# Tuning a minibinder against a putative phage repressor

The target was a putative phage repressor from bacteria, possibly just one domain of the protein. The site lay near its N-terminus, where two helices and their connecting loop present a largely polar, lysine-rich surface.

Target sequence: MNEKILSLLKSARTSKQFTQKFVAEKLGVKGNTIGNYENGITEPDIDTFVKLCNLYEINYSDVLETAYGHPQDENNISIHEKELIKKYRQLTAEQQGAIENSIDYYIKANMKDESTENGEDPFENKVG

Starting binder, 72 residues: SMKDVIKALLEIILGAIKKLKEAGIKTEELDKLDENTKRIYEDVDDGEINDSLELVKVSAQKAIKIAKEHAQ

A model of the two together, with the target as the first chain:
Amino acid sequence: MNEKILSLLKSARTSKQFTQKFVAEKLGVKGNTIGNYENGITEPDIDTFVKLCNLYEINYSDVLETAYGHPQDENNISIHEKELIKKYRQLTAEQQGAIENSIDYYIKANMKDESTENGEDPFENKVG
Amino acid sequence: SMKDVIKALLEIILGAIKKLKEAGIKTEELDKLDENTKRIYEDVDDGEINDSLELVKVSAQKAIKIAKEHAQ
Repeated sequence: MNEKILSLLKSARTSKQFTQKFVAEKLGVKGNTIGNYENGITEPDIDTFVKLCNLYEINYSDVLETAYGHPQDENNISIHEKELIKKYRQLTAEQQGAIENSIDYYIKANMKDESTENGEDPFENKVG
Repeated sequence: SMKDVIKALLEIILGAIKKLKEAGIKTEELDKLDENTKRIYEDVDDGEINDSLELVKVSAQKAIKIAKEHAQ
């Protein structure tokens, strides 16, 4: 596991004034398990990592961003793109899915155009 | 021993928390600080001394912060 994540988890635990014993009891694990995670001896699975973040009241996506960096999409996202994201977030999950399907359709259409440069539509029986 | 030193430090902090409560401070923050510091003391007494100095530091810093917020 990334050493920055281990450091963040330990700092979050101590900031909440939790002992390793207390955290182990809350998770129902052996008393040395939390120490092993924090020292990099064993690695928590995804479920355990999320449980630790929830217990420490930290956002797991912020932990990952700190450790691995944010994709440069915030530095390379246009004002127009930011506005689109804000509108998307106001939609229901069903409406979001419909929009994502439309995006997927156009991406496939663009790939079809590239494939057509080399031949015919791959979704028809001409590719034999 | 290191355990005895840490327990003594926590007793000083718990005493400071008690004085803040006696001064009329009744915040959820102070109540959580008191509860958490008592739990640290119990765990240290039971032999859980890993990171105990860092936990003492955090308890002291929080107690000082609360005291400063209510100072005149």

The binder's second and third helices met the target around its Gln17 and Thr19, with acidic side chains reaching Lys10, Arg13 and Lys21 on either side. Each trial applied substitutions to the running best and was compared with it. All structures and outcomes here were computed, and none was measured experimentally.

## Trial 1: E48H

Glu48, in a binder loop, rested against the target's Lys21. With E48H in place, predicted binding fell. The variant could not be placed reliably on the target. Losing a negative charge beside a lysine may have been the cause.

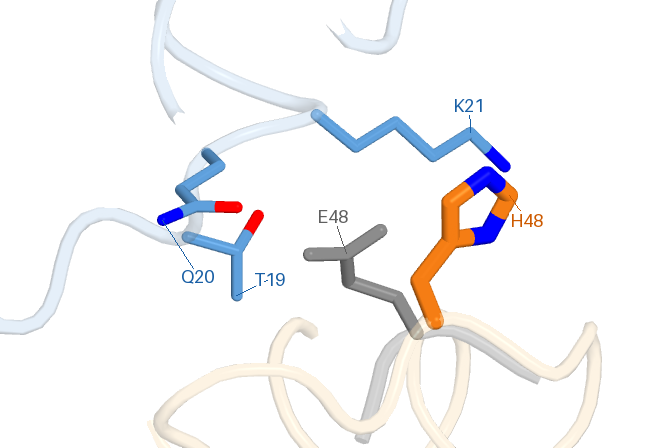
E48H near the target's Thr19, Gln20 and Lys21, with the old side chain gray, the new one orange and target residues blue. Throughout, dashed lines are the polar contacts of just the one model drawn; only those that persist from model to model count as bonds in the text.

## Trial 2: L33A

Leu33, on the binder's second helix, only grazed the target's Gln17. My read on L33A: a large gain in predicted affinity, making it the running best.

Alanine also just brushed Gln17, but binder Asp43 now packed against the target's Lys21, and binder Val58 against Ser15. Removing bulk may have let the helices settle better onto the site.

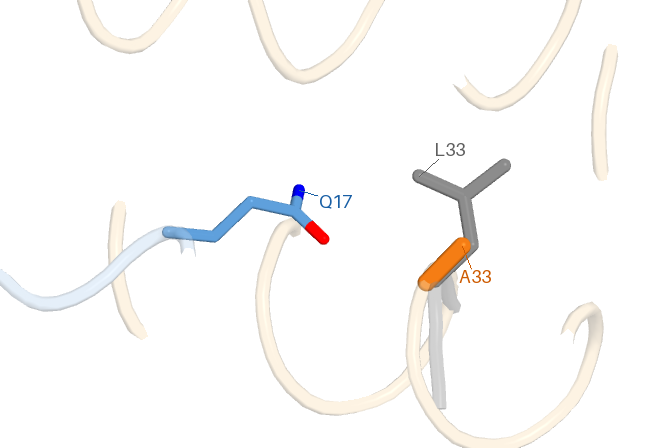
L33A beside the target's Gln17.

## Trial 3: N36E and L55D

Binder Asn36, on helix 2, hydrogen-bonded to the target's Lys16 backbone and lay against Gln17. Leu55, on helix 3, covered the target's Thr14, Gln17 and Thr19. The variant's modelled engagement faded sharply.

No dependable pose emerged. Burying a charge in leucine's place was probably costly, though N36E could also have contributed.

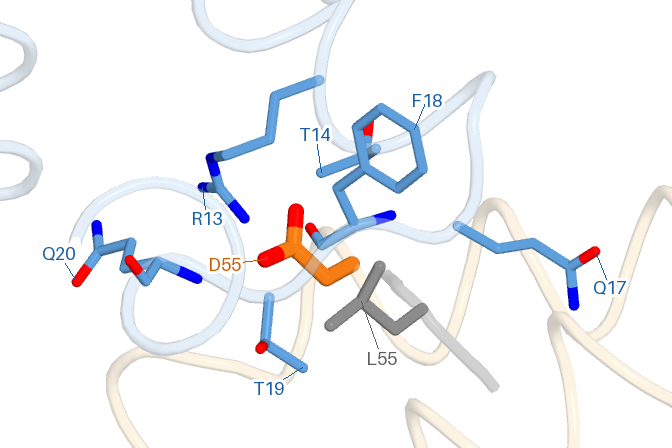
L55D overlaid on the earlier pose, near the target's Thr14, Gln17 and Thr19.

## Trial 4: E54H and V58S

On binder helix 3, Glu54 leaned on the target's Thr14, and Val58 on Thr14 and Ser15. Predicted affinity worsened greatly with this pair.

The binding position became uncertain. Serine offers less nonpolar surface than valine, and histidine removed a negative charge near a basic patch, so either might have mattered.

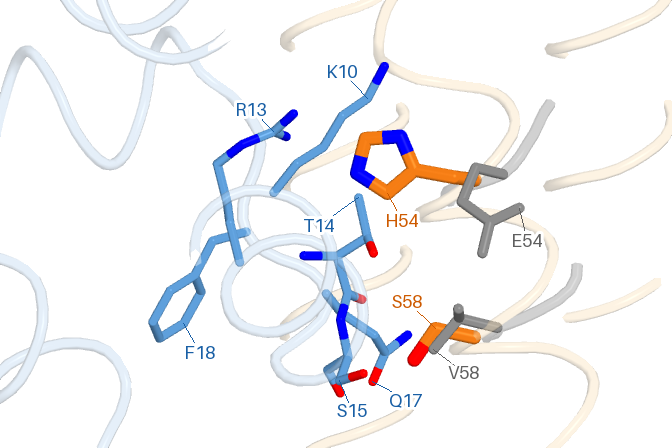
V58S and E54H on the earlier pose, around the target's Thr14 and Ser15.

## Trial 5: A23S and K62L

Ala23, on binder helix 1, had no lasting target contact. Lys62, on helix 3, hydrogen-bonded to the target's Ser15 backbone and touched Gln17. The computed call: no real difference, so neither substitution was kept.

Ser23 stayed clear of the target, while Leu62 retained the Gln17 packing without the hydrogen bond. That bond appeared dispensable.

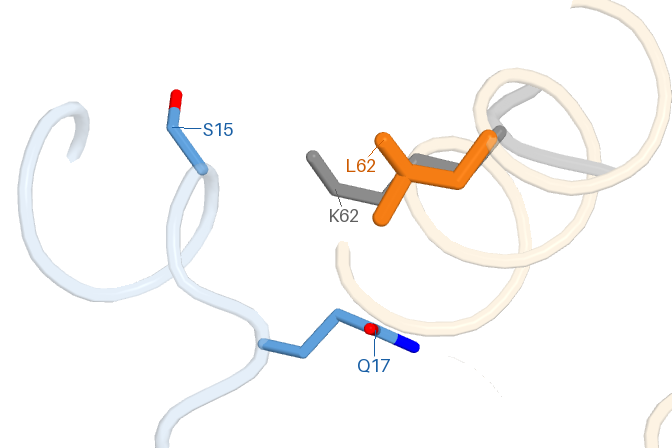
K62L with the target's Ser15 and Gln17.

## Trial 6: D43E and D51W

Binder Asp43, on helix 2, hydrogen-bonded to the target's Thr19 and formed a salt bridge with Lys21. Asp51, on helix 3, paired with the target's Lys10 and Arg13 and hydrogen-bonded to Gln20, despite sitting near the like-charged Glu38. Predicted binding after these substitutions was much reduced.

The complex had no convincing arrangement. Tryptophan cannot form salt bridges, and glutamate's extra length may have misplaced the other acid.

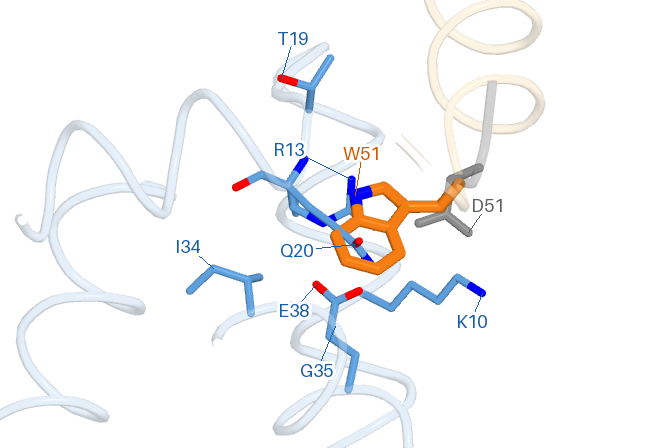
D51W on the earlier pose, among the target's Lys10, Arg13, Gln20 and Glu38.

## Trial 7: D43P and D46N

Binder Asp43 and Asp46 both formed salt bridges with the target's Lys21. With D43P and D46N in place, predicted binding fell steeply.

The pose was unresolved. Both charges were gone, and proline, lacking a backbone amide hydrogen, may also have distorted helix 2.

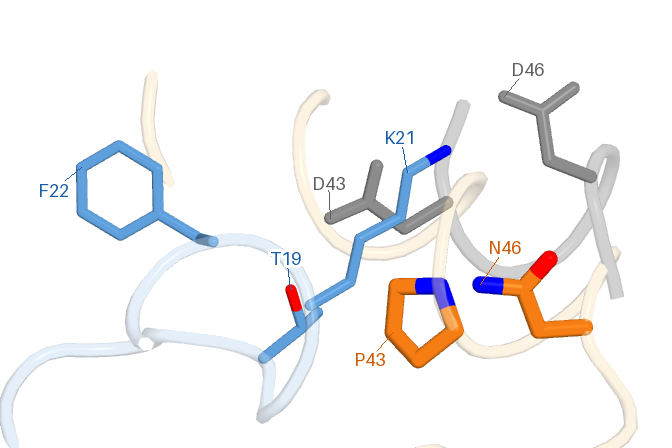
D43P and D46N on the earlier pose, by the target's Thr19, Lys21 and Phe22.

## Trial 8: L55H and V58S

Binder Leu55 and Val58 formed a nonpolar patch over the target's Thr14, Ser15, Gln17 and Thr19. My read on the prediction: a large loss in affinity.

This variant found no clear seat. Even polar target residues have carbon surfaces to pack against, and two polar replacements probably covered them poorly.

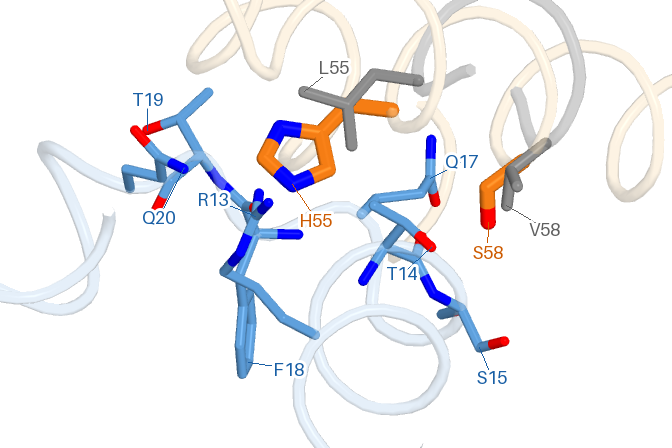
L55H and V58S on the earlier pose, facing the target's Thr14, Ser15, Gln17 and Thr19.

## Trial 9: A33L and E48M

Binder Ala33, which skimmed the target's Gln17, reverted to leucine, while Glu48, against Lys21, became methionine. The variant's computed engagement faded.

Leu33 still skimmed Gln17, and Met48 only brushed Gln20. Binder Val58 gained contact with Gln17, but Thr37 and Ile40 lost theirs, and Asp46 lost its Lys21 salt bridge. Restored bulk, lost charge or both may have shifted helix 2.

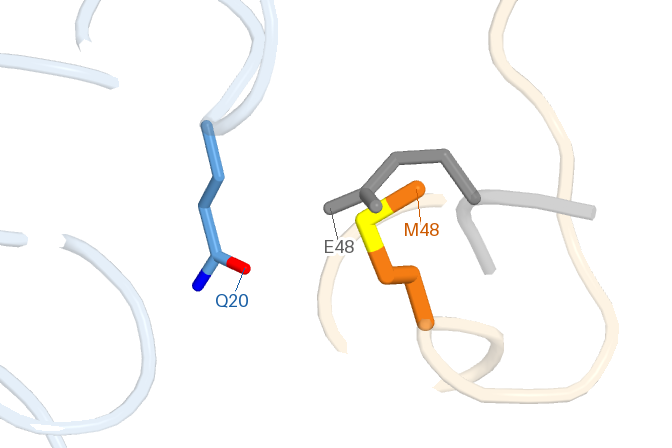
E48M near the target's Gln20, with the old binder laid onto the new pose.

## Trial 10: N36T and D43Y

Binder Asn36 held the target's Lys16 backbone, and Asp43 linked Thr19 and Lys21. Predicted affinity for the target worsened markedly.

No trustworthy pose remained. Threonine may have been too short for the backbone bond, and tyrosine put a bulky neutral ring where a small acid had fitted.

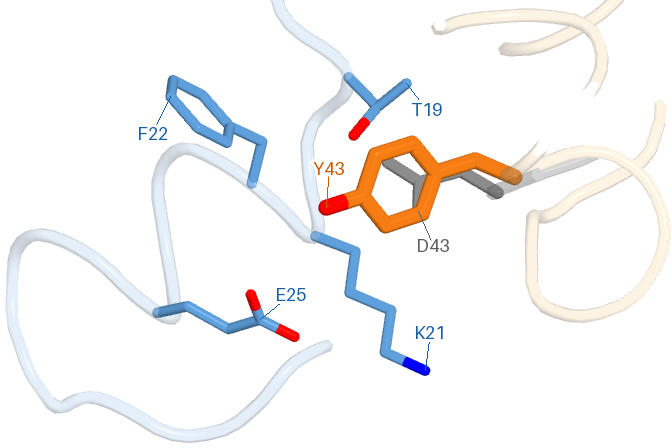
D43Y near the target's Thr19, Lys21, Phe22 and Glu25.

## Trial 11: E48R

Binder Glu48, adjoining the target's Lys21, became arginine. The modelled call on E48R: far worse.

Its placement was unreliable. Repulsion from Lys21 would explain why reversing the charge cost more than histidine had.

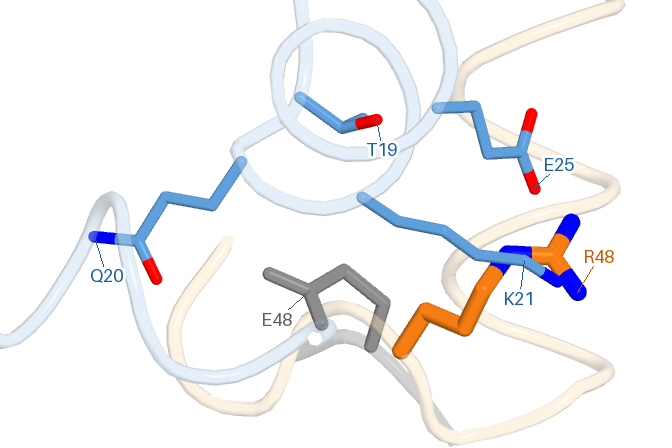
E48R on the earlier pose, near the target's Gln20, Lys21 and Glu25.

## Trial 12: N36F and L55T

Binder Asn36 and Leu55 both touched the target's Gln17, from different helices. Expected binding after these substitutions was heavily reduced.

The prediction settled on no pose. Phenylalanine's side chain cannot hydrogen-bond to the Lys16 backbone, and threonine probably filled less of leucine's space.

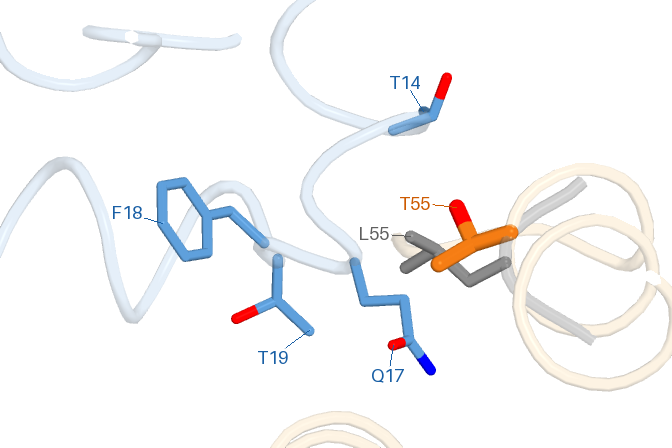
L55T on the earlier pose, beside the target's Thr14, Gln17, Phe18 and Thr19.

## Trial 13: I40L

Ile40, on binder helix 2, packed against the target's Gln17 and Thr19. With I40L in place, predicted binding fell.

Leucine merely grazed Thr19. Binder Leu55 picked up the target's Phe18, but Asp43 lost its packing and salt bridge with Lys21, and binder Lys32 came near the like-charged Lys16. Because these residues are isomers, the branching of the side chain probably mattered.

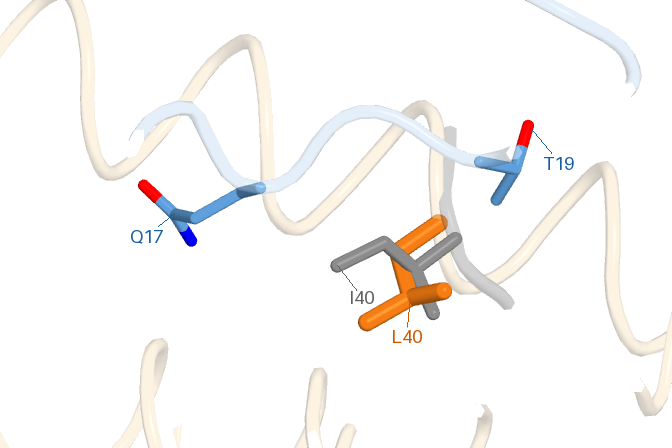
I40L with the target's Gln17 and Thr19.

## Trial 14: D51N and K62R

Binder Asp51 paired with the target's Lys10 and Arg13, while Lys62 reached Ser15 and Gln17. My read: a major loss in computed affinity.

The binding geometry was left in doubt. Asparagine keeps aspartate's shape without its charge, making lost salt bridges the likelier cause, although K62R was not tested separately.

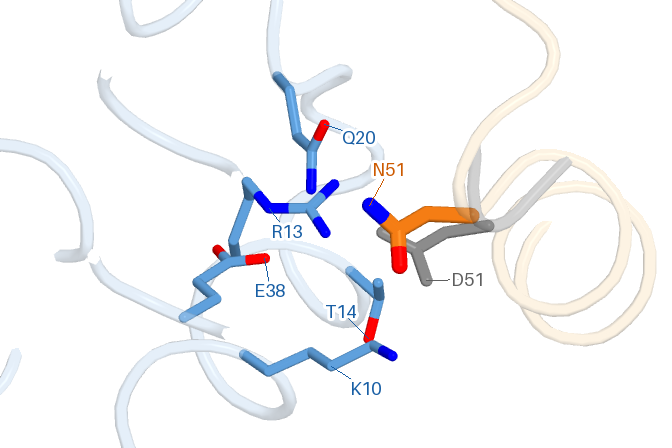
D51N on the earlier pose, near the target's Lys10, Arg13, Gln20 and Glu38.

## Trial 15: E48Y and L55E

Binder Glu48 bordered the target's Lys21, and Leu55 lay across Thr14, Gln17 and Thr19. The variant's predicted engagement faded drastically.

No credible complex resulted. The pair removed an acid from beside a lysine and put one into a packed position, and either could have hurt.

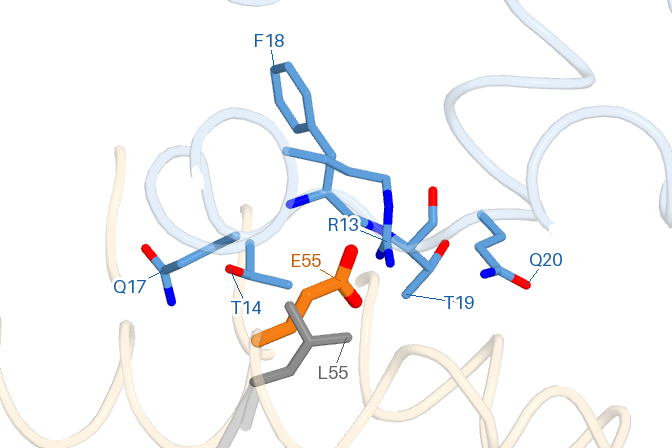
L55E on the earlier pose, facing the target's Thr14, Gln17 and Thr19.

## Trial 16: N36L and V58A

Binder Asn36 bonded to the target's Lys16 backbone, and Val58 rested on Thr14 and Ser15. Modelled affinity worsened severely.

The variant could not be positioned with any certainty. Leucine lacks asparagine's hydrogen-bonding amide, and alanine may have left a gap.

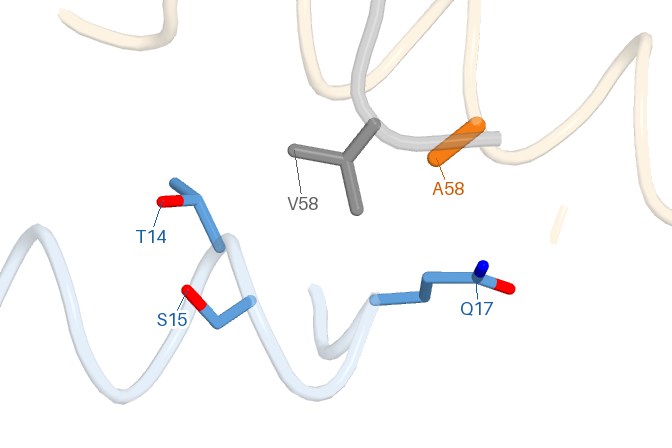
V58A near the target's Thr14, Ser15 and Gln17.

## Trial 17: L20M and K62L

Leu20, on binder helix 1, made no persistent target contact, while Lys62 touched the target's Ser15 and Gln17. The predicted call: better, and both substitutions entered the running best.

Met20 stayed off the interface, and Leu62 packed against Gln17. Binder Glu48 left the target's Lys21, Asn50 lost a hydrogen bond to Gln20, and Asp51 lost its Lys10 salt bridge. These contacts did not explain the gain. K62L had been neutral alongside A23S, hinting at a role for Met20 without establishing one.

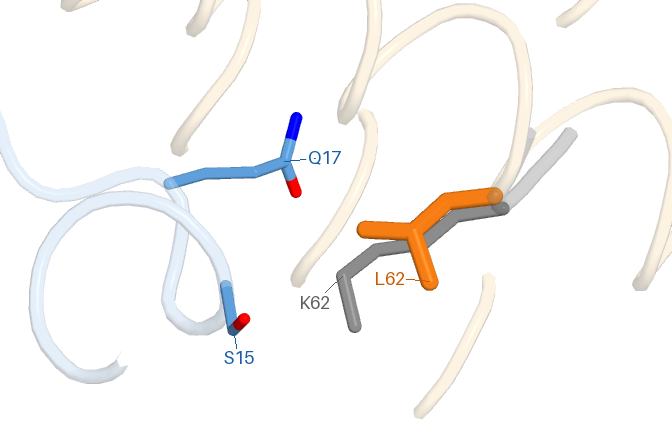
K62L beside the target's Ser15 and Gln17.

## Trial 18: I40R and D51S

Binder Ile40 sat on the target's Gln17 and Thr19, and Asp51 still paired with Arg13. Computed binding after these substitutions was sharply reduced.

No well-defined pose survived. Serine gave up the salt bridge, and arginine probably fitted isoleucine's space badly while adding positive charge against a basic site.

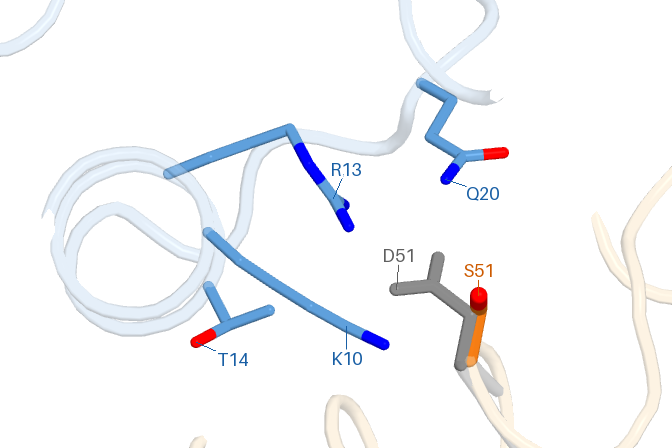
D51S on the earlier pose, near the target's Lys10, Arg13, Thr14 and Gln20.

## Trial 19: K19E and E48D

Lys19, on binder helix 1, had no regular target contact, and Glu48 by now only brushed the target's Gln20 and Asn39. With K19E and E48D in place, predicted binding rose, and both were kept.

Neither new residue touched the target consistently, so direct contacts offered no explanation. A more negative binder may have suited the basic site, but neither substitution was tested alone.

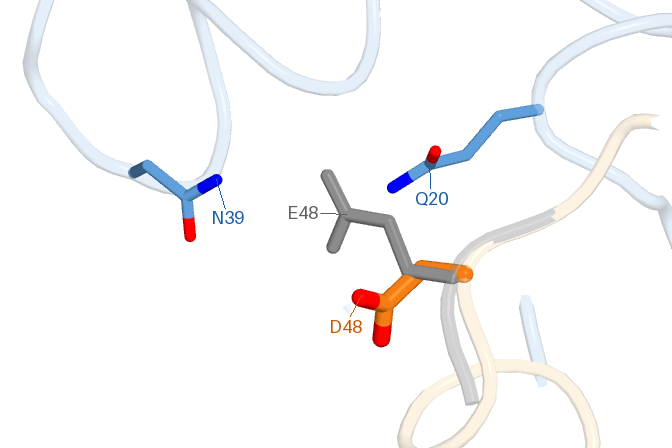
E48D near the target's Gln20 and Asn39.

## What this target wants from a binder

The best design overall carried K19E, L20M, L33A, E48D and K62L. It was predicted to bind far better than the start, with a confidently modelled interface.

Final sequence: SMKDVIKALLEIILGAIKEMKEAGIKTEELDKADENTKRIYEDVDDGDINDSLELVKVSAQLAIKIAKEHAQ

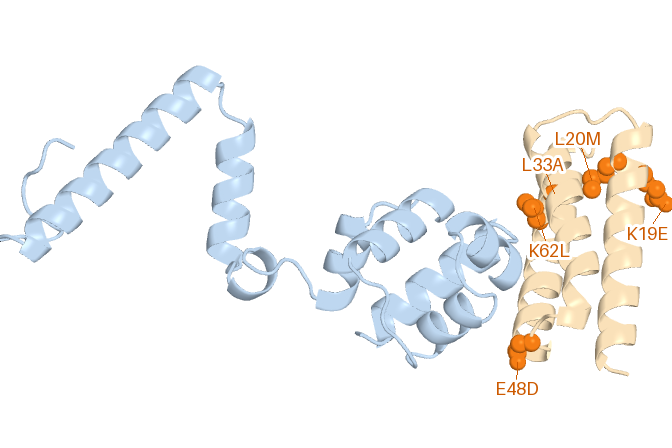
The final complex, with the target pale blue, the binder pale orange and side chains that differ from the start as orange spheres.

The predictions favored close nonpolar packing at the center: binder Ile40, Leu55 and Val58 over the target's Thr14, Ser15, Gln17 and Thr19, with a small alanine nearby at binder position 33. Small polar residues surrounded this patch, with Asn36 bonding to the target's Lys16 backbone and Thr37 and Ser59 to Gln17. Binder Arg39 and Glu54 added packing against the target's Phe22 and Thr14, respectively.

At the edges, the predictions favored short acids: binder Asp43 and Asp46 for the target's Lys21, and Asp51 for Arg13. Position 48 also did best as an acid, even without a steady contact.

The changes to avoid, by these predictions, were removing those acids, placing arginine near Lys21, replacing Asn36, restoring leucine at 33, and making the central patch smaller, polar or differently branched. Much of this came from paired substitutions, so the clearest single-position evidence concerned binder residues 33, 40 and 48.